# A nanobody at the leucine patch of a carrier domain

A helical leucine, with a lysine beside it, marks this site on a carrier domain-containing protein from an Anaerolineales bacterium. The binder is a nanobody. All structures and effects described here come from computation rather than experiment.

Target sequence: MTDISQLTDYLTNNLLKDKGAVALAPDDNLLLSGLLSSLDVVRLVSHLEGENGIKIKPGEITLKNFKTINAIVQFIERKAAITA

Starting nanobody: QVQLVESGGGLVQAGGSLRLSCAASGRTSSLYVVGWFRQAPGKEREIVGAIYLEDGETYYADSVRGRVTISRDYAQNTVYLQMNSLKPEDTAVYYCAADEEDFIVFNYSINDLRYWGQGTQVTVSS

Here is the predicted structure of the unmutated complex.
């Protein structure tokens, strides 16, 4: 299961590596900050689906679920708990 | 049906503070989220921040982080936007908006809220 440390590392070392030394805290705003492009969000969703063996619906890609690293981790935990 | 009315706008000097109010009436028990937006002349409307009514969690755009606070008064069905350290760049019409559902960020539309107020003018002079 993706945790805070793993997601932080993925964001800083993969998606955001070309944007310089980006330090992310678990409650930093990922969406309204402009930090992630639309393509970055698509890649992030695909990464989470693959790492956790889950399917994320477009309607689940909401501000509350994806606004921060903490929010994403909590969403993945809820999603994994109810996946049949 | 939900009606939203903003108030508290006005003229303020740079560095000053202002509190805006968003009073909700009608079928307000179904509301999930309230957002504050602003639109300066000739610019696109942008989100300032939001509050989630179930748990009180708040959310702020980077352009205003550290200078604004969103709070609510359950008894009066009112959401507030406290703005401090105001700058001339904050001059805009400010809107509150609300919905029974969260923002959908896929396809870059985060201002698809169902209910909107009429707006209140904030003017920050130097």
């Amino acid at each position: 299961m993706t945790d805070i440390s793993q997601l932080t590392d993925y964001l800083t070392n993969n998606l955001l590596k070309d944007k310089g030394a980006v330090a992310l805290a678990p409650d930093d705003n990922l969406l309204l900050s402009g930090l992630l492009s639309s393509l970055d969000v698509v890649r992030l969703v695909s990464h989470l689906e693959g790492e956790n063996g889950i399917k994320i619906k477009p309607g689940e890609i909401t501000l509350k679920n994806f606004k921060t690293i903490n929010a994403i981790v909590q969403f993945i935990e809820r999603k994994a708990a109810i996946t049949a | 049906q939900v009606q939203l009315v903003e108030s508290g706008g006005g003229l303020v000097q740079a560095g000053g503070s202002l509190r805006l109010s968003c009073a909700a009436s009608g079928r307000t028990s179904s509301l999930y989220v309230v957002g504050w937006f602003r639109q300066a002349p000739g610019k696109e409307r942008e989100i300032v921040g939001a509050i989630y009514l179930e748990d009180g969690e708040t959310y702020y755009a980077d352009s205003v982080r550290g200078r604004v606070t969103i709070s609510r008064d359950y008894a009066q069905n009112t959401v507030y936007l406290q703005m401090n350290s105001l700058k001339p760049e904050d001059t805009a019409v400010y809107y509150c908006a609300a919905d029974e559902e969260d923002f959908i960020v896929f396809n870059y539309s985060i201002n698809d809220l169902r209910y909107w107020g009429q707006g209140t003018q904030v003017t920050v002079s130097s």

Numbering runs sequentially along each chain, not by an antibody scheme. Each mutant is made from the current lead, initially the starting nanobody, and every edit is in the binder.

## The rim at target G59 and K64

I104->T changes a CDR3 residue that rests on target G59. The predicted strength of binding shrinks, and no reliable pose emerges. Threonine is smaller and more polar, but the contacts do not explain the loss.

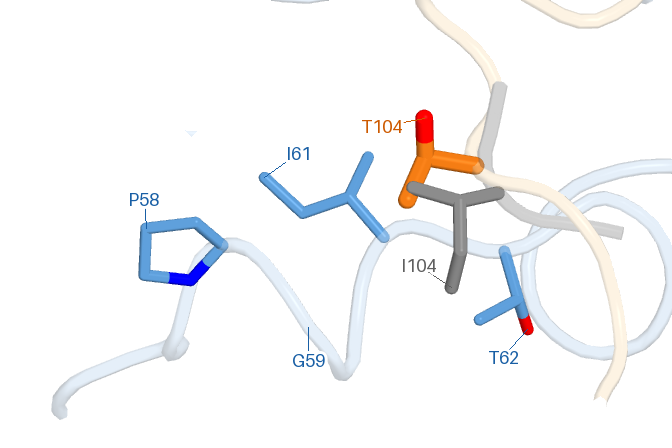
I104->T near target G59 and I61, with the old side chain gray, the new one orange and target residues blue. These views use one predicted model apiece and draw its polar contacts as dashes; the text follows the consensus of the predictions, so the two can differ.

Y32->W enlarges a CDR1 residue that only grazes target K64. Judged against the current lead, the modelled hold is looser. Its placement is uncertain, and so faint an original contact offers little explanation.

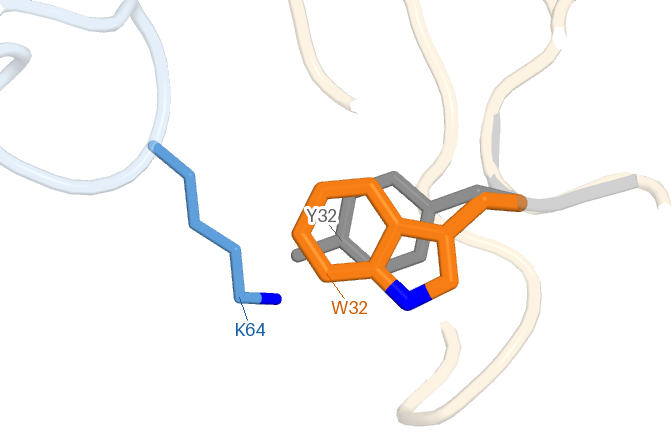
Y32->W beside target K64, laid onto the earlier pose.

Y32->R puts a positive charge at the same spot. This binder is predicted to underperform the current lead, again without a dependable pose. Repulsion from target K64 could contribute, but since tryptophan also loses, tyrosine's shape may matter too.

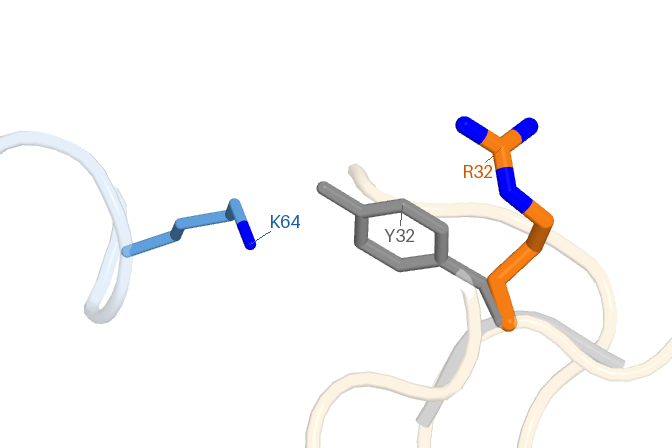
Y32->R beside target K64, laid onto the earlier pose.

## The patch around target L31 and I61

V105->W replaces a CDR3 valine that nestles against target L31, I61, T62 and L63 and forms a backbone hydrogen bond with I61. Next to the current lead, the mutant is predicted to bind worse. It finds no convincing pose, plausibly because the indole is too large.

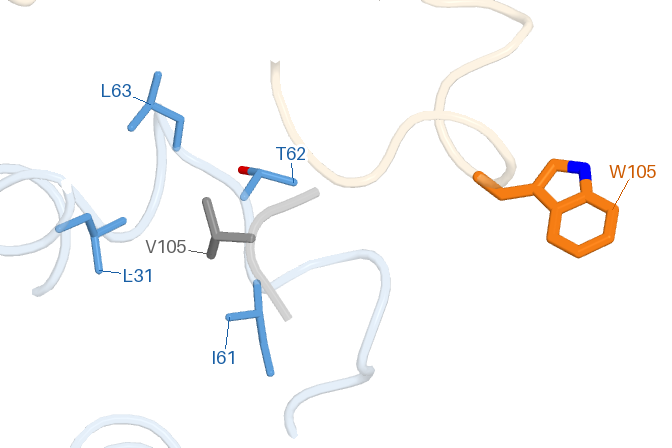
V105->W among target L31, I61, T62 and L63, laid onto the earlier pose.

V105->L keeps that side chain aliphatic and adds one carbon. Computed binding weakens, and the pose is unresolved. Hydrophobicity alone therefore seems insufficient.

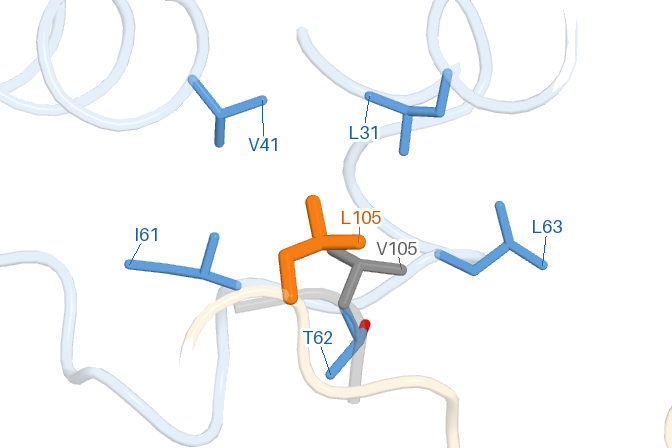
V105->L among target L31, V41, I61 and L63.

V105->Q offers the same patch a polar amide. The expected grip is looser than the current lead's, with no trustworthy pose. All three replacements are longer than valine and lack its beta branch, which suggests a snug space and a preference for an extended backbone.

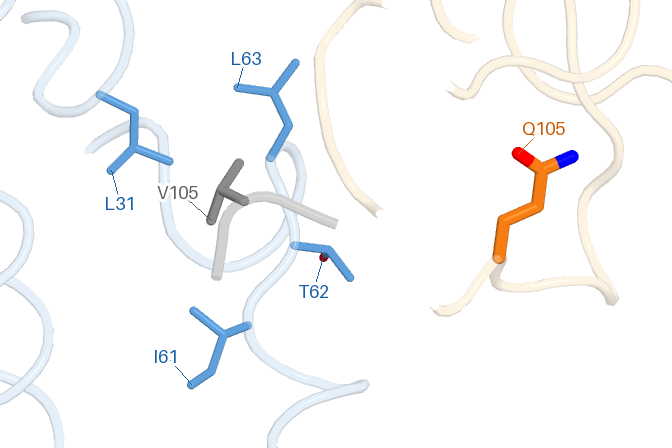
V105->Q among target L31, I61, T62 and L63, laid onto the earlier pose.

## The flanks at target L32 and V42

Y59->E replaces a CDR2 ring that lies against target L32, L63 and K67. The mutant falls behind the current lead in the prediction and cannot be placed reliably. A carboxylate might pair with the lysine, but it probably covers the leucines poorly.

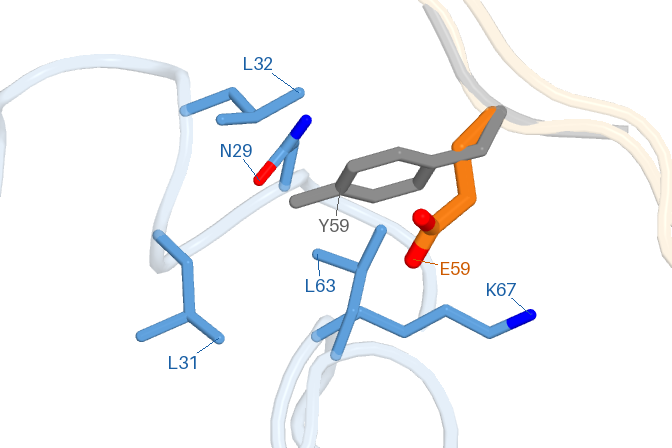
Y59->E near target L32, L63 and K67, laid onto the earlier pose.

Y59->T/D102->Y/F106->Y alters that ring and two CDR3 residues. Binder D102 touches target T62 and K64, hydrogen bonding to T62 and the K64 backbone, while binder F106 leans on target V42 and I61. The mutant is predicted to bind worse than the current lead, and its pose is uncertain. Lost packing, lost hydrogen bonds or a hydroxyl on a nonpolar surface could each contribute, and they cannot be separated.

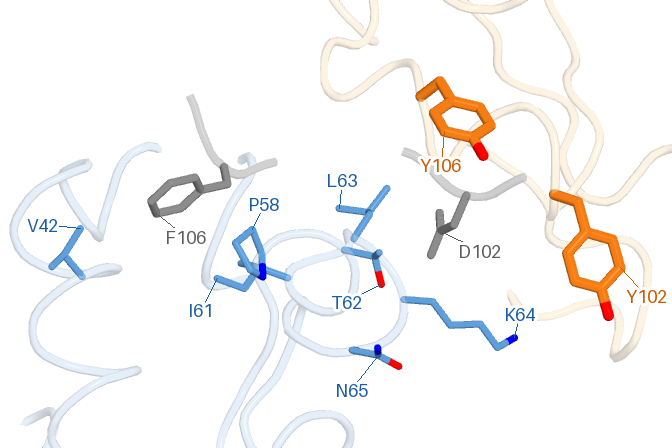
D102->Y/F106->Y near target V42, I61, T62 and K64, laid onto the earlier pose.

F106->M changes only the residue over target V42 and I61. Predicted binding strength drops, and no clear pose results. A flexible, unbranched chain may cover this surface less well than a more rigid one.

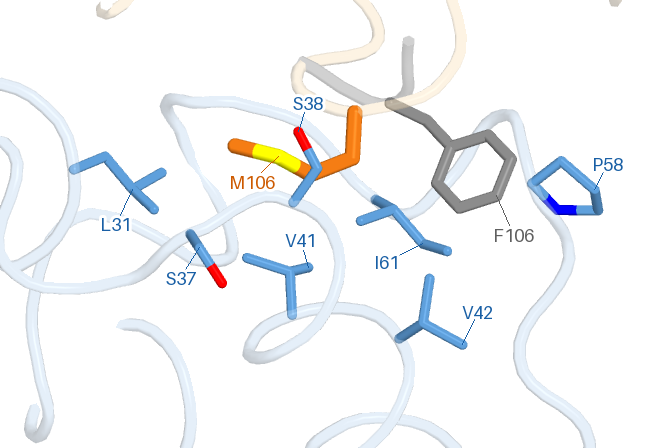
F106->M near target S38, V42 and I61.

## The face formed by target L63, K64 and K67

Y59->R exchanges the ring on target L32, L63 and K67 for a long cation. Against the current lead, the modelled hold is far looser, with no credible pose. Losing the ring probably costs packing, and repulsion from target K67 may add to the penalty.

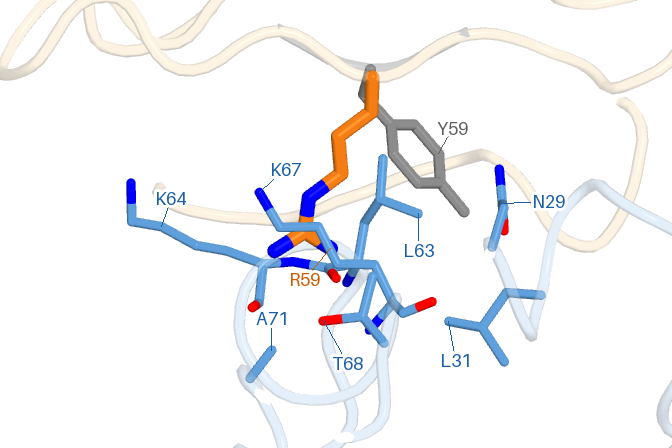
Y59->R near target L63, K64 and K67, laid onto the earlier pose.

F103->P changes a CDR3 residue that meets target L63 through both packing and a backbone hydrogen bond. This binder is expected to underperform the current lead, and its position is unsettled. Proline removes the aromatic ring and the amide hydrogen and constrains the backbone, any of which could disturb the pairing.

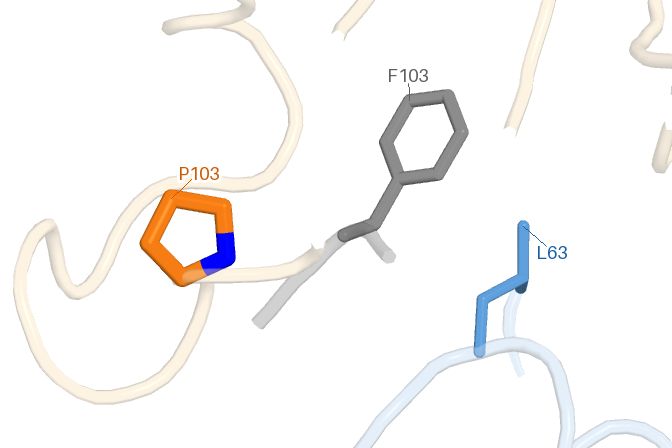
F103->P beside target L63, laid onto the earlier pose.

Y52->F/F106->I/Y108->G spans CDR2 and CDR3. Binder Y52 lies against target K64, F106 covers target V42 and I61, and Y108 has no lasting contact. The mutant is predicted to bind better and becomes the current lead, carrying all three edits forward.

The pose shifts. Binder F52 now sits on target L32, L63 and K67, I106 keeps V42 and I61, and G108 just brushes target S38. Binder Y32 gains packing on target L63 and K64, and binder V33 on L63. Meanwhile binder D55 loses its salt bridge to target K64, binder Y59 leaves target K67, and binder D62 leaves target S33. Removing the hydroxyl at position 52 may let the ring settle among the leucines, but no single edit can be credited.

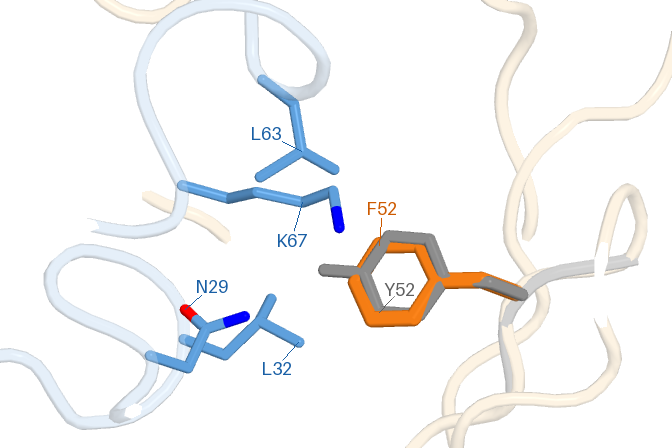
Y52->F near target L32, L63 and K67, with the old binder laid onto the new pose.

E57->S removes a CDR2 glutamate that forms a salt bridge with target K67. Predicted binding grows stronger, and this mutant becomes the current lead. The serine makes no persistent contact, so the contacts do not explain the gain. Exposed salt bridges often yield little once the cost of shedding water is paid.

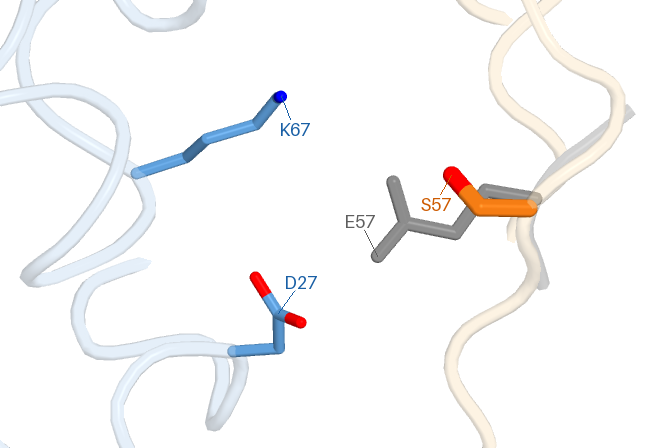
E57->S near target D27 and K67.

F52->Y/E54->D/F103->E changes the ring on target L32, L63 and K67, a CDR2 glutamate paired with target K64, and the CDR3 residue that packs and hydrogen bonds with L63. The computed hold is far looser than the current lead's, and no reliable pose appears. Added polarity near the leucines and a shorter reach toward K64 are both plausible causes, though neither is isolated.

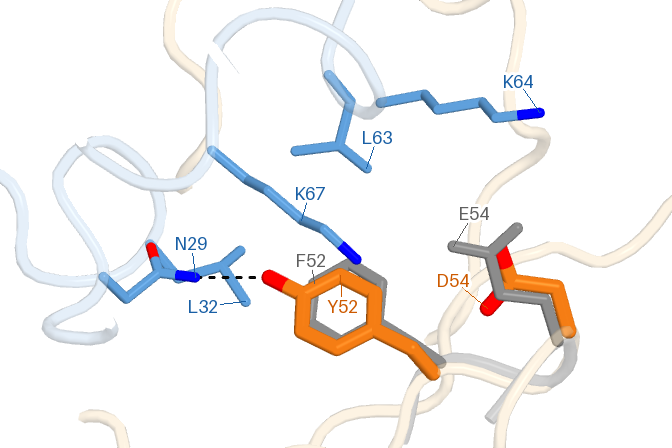
F52->Y/E54->D near target L32, L63, K64 and K67.

## The edges at target G59 and S33

I104->T is now made in the current lead, where the isoleucine still rests on target G59. The mutant is predicted to outperform that lead and replaces it. Threonine keeps the G59 contact, while binder Y32 loses its contact with target L63. These contacts do not explain why an edit that cost the starting nanobody helps here, but its effect appears to depend on the surrounding sequence or pose.

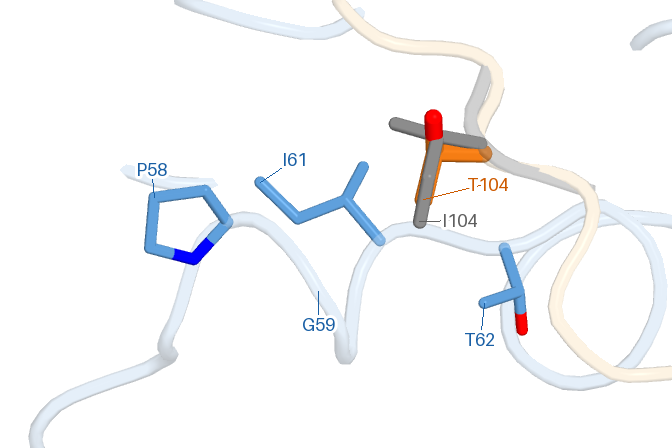
I104->T near target P58, G59 and I61.

Y59->V shortens the CDR2 residue that now lies across target N29, L32 and S33. Next to the current lead, the mutant is predicted to bind far worse, and it cannot be placed with confidence. Valine is nonpolar but probably too small to span this surface. Every mutant lacking this tyrosine fares worse, which suggests a need for a broad ring.

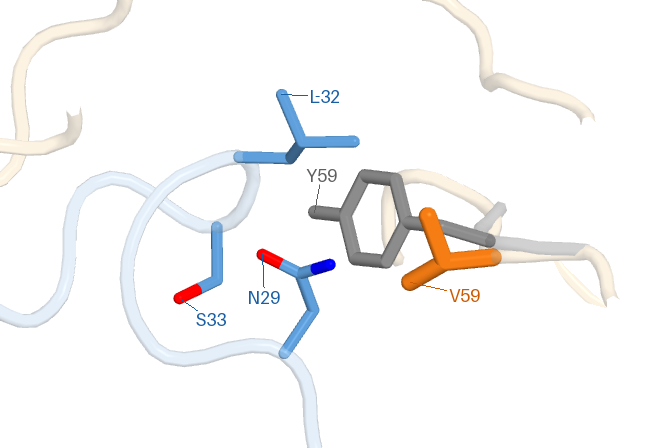
Y59->V near target N29, L32 and S33, laid onto the earlier pose.

## What the target wants

The best design overall carries Y52->F/E57->S/I104->T/F106->I/Y108->G. It is predicted to bind far better than the starting nanobody, although its modelled interface is only moderately confident.

Its sequence: QVQLVESGGGLVQAGGSLRLSCAASGRTSSLYVVGWFRQAPGKEREIVGAIFLEDGSTYYADSVRGRVTISRDYAQNTVYLQMNSLKPEDTAVYYCAADEEDFTVINGSINDLRYWGQGTQVTVSS

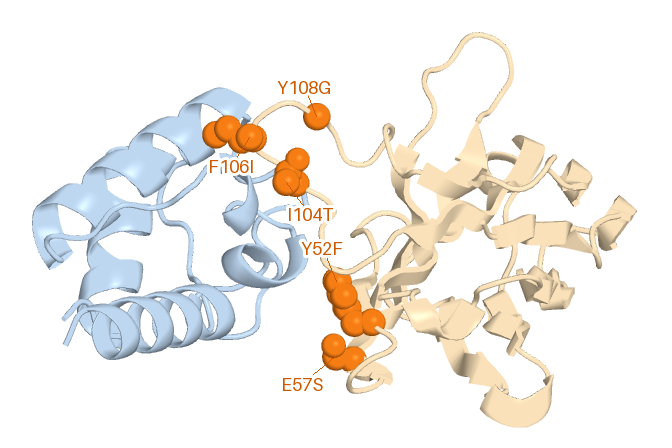
The whole final complex, with the target pale blue, the binder pale orange and side chains that differ from the start as orange spheres.

The predictions favor a largely nonpolar interface centered on target L63, L32 and I61. In CDR3, binder F103 and V105 pair with the backbone of target L63 and I61, and they favor an aromatic ring and a small beta-branched side chain respectively. Binder I106 covers target V42 and I61. In CDR2, the favored arrangement has phenylalanine at 52 over the leucines and tyrosine at 59 across target N29, L32 and S33, although F52 and I106 are supported only as part of a combined change.

Around this core, binder V33 touches target L63, and binder I47 and I110 touch target L32. Target K64 is met by binder Y32 and by salt bridges from binder E54 and E101. Serine is favored over glutamate at binder position 57, and threonine at 104 only in the later background.

The predictions argue against longer side chains at binder position 105, charged or small ones at 59, proline at 103, methionine at 106, and tryptophan or arginine at 32.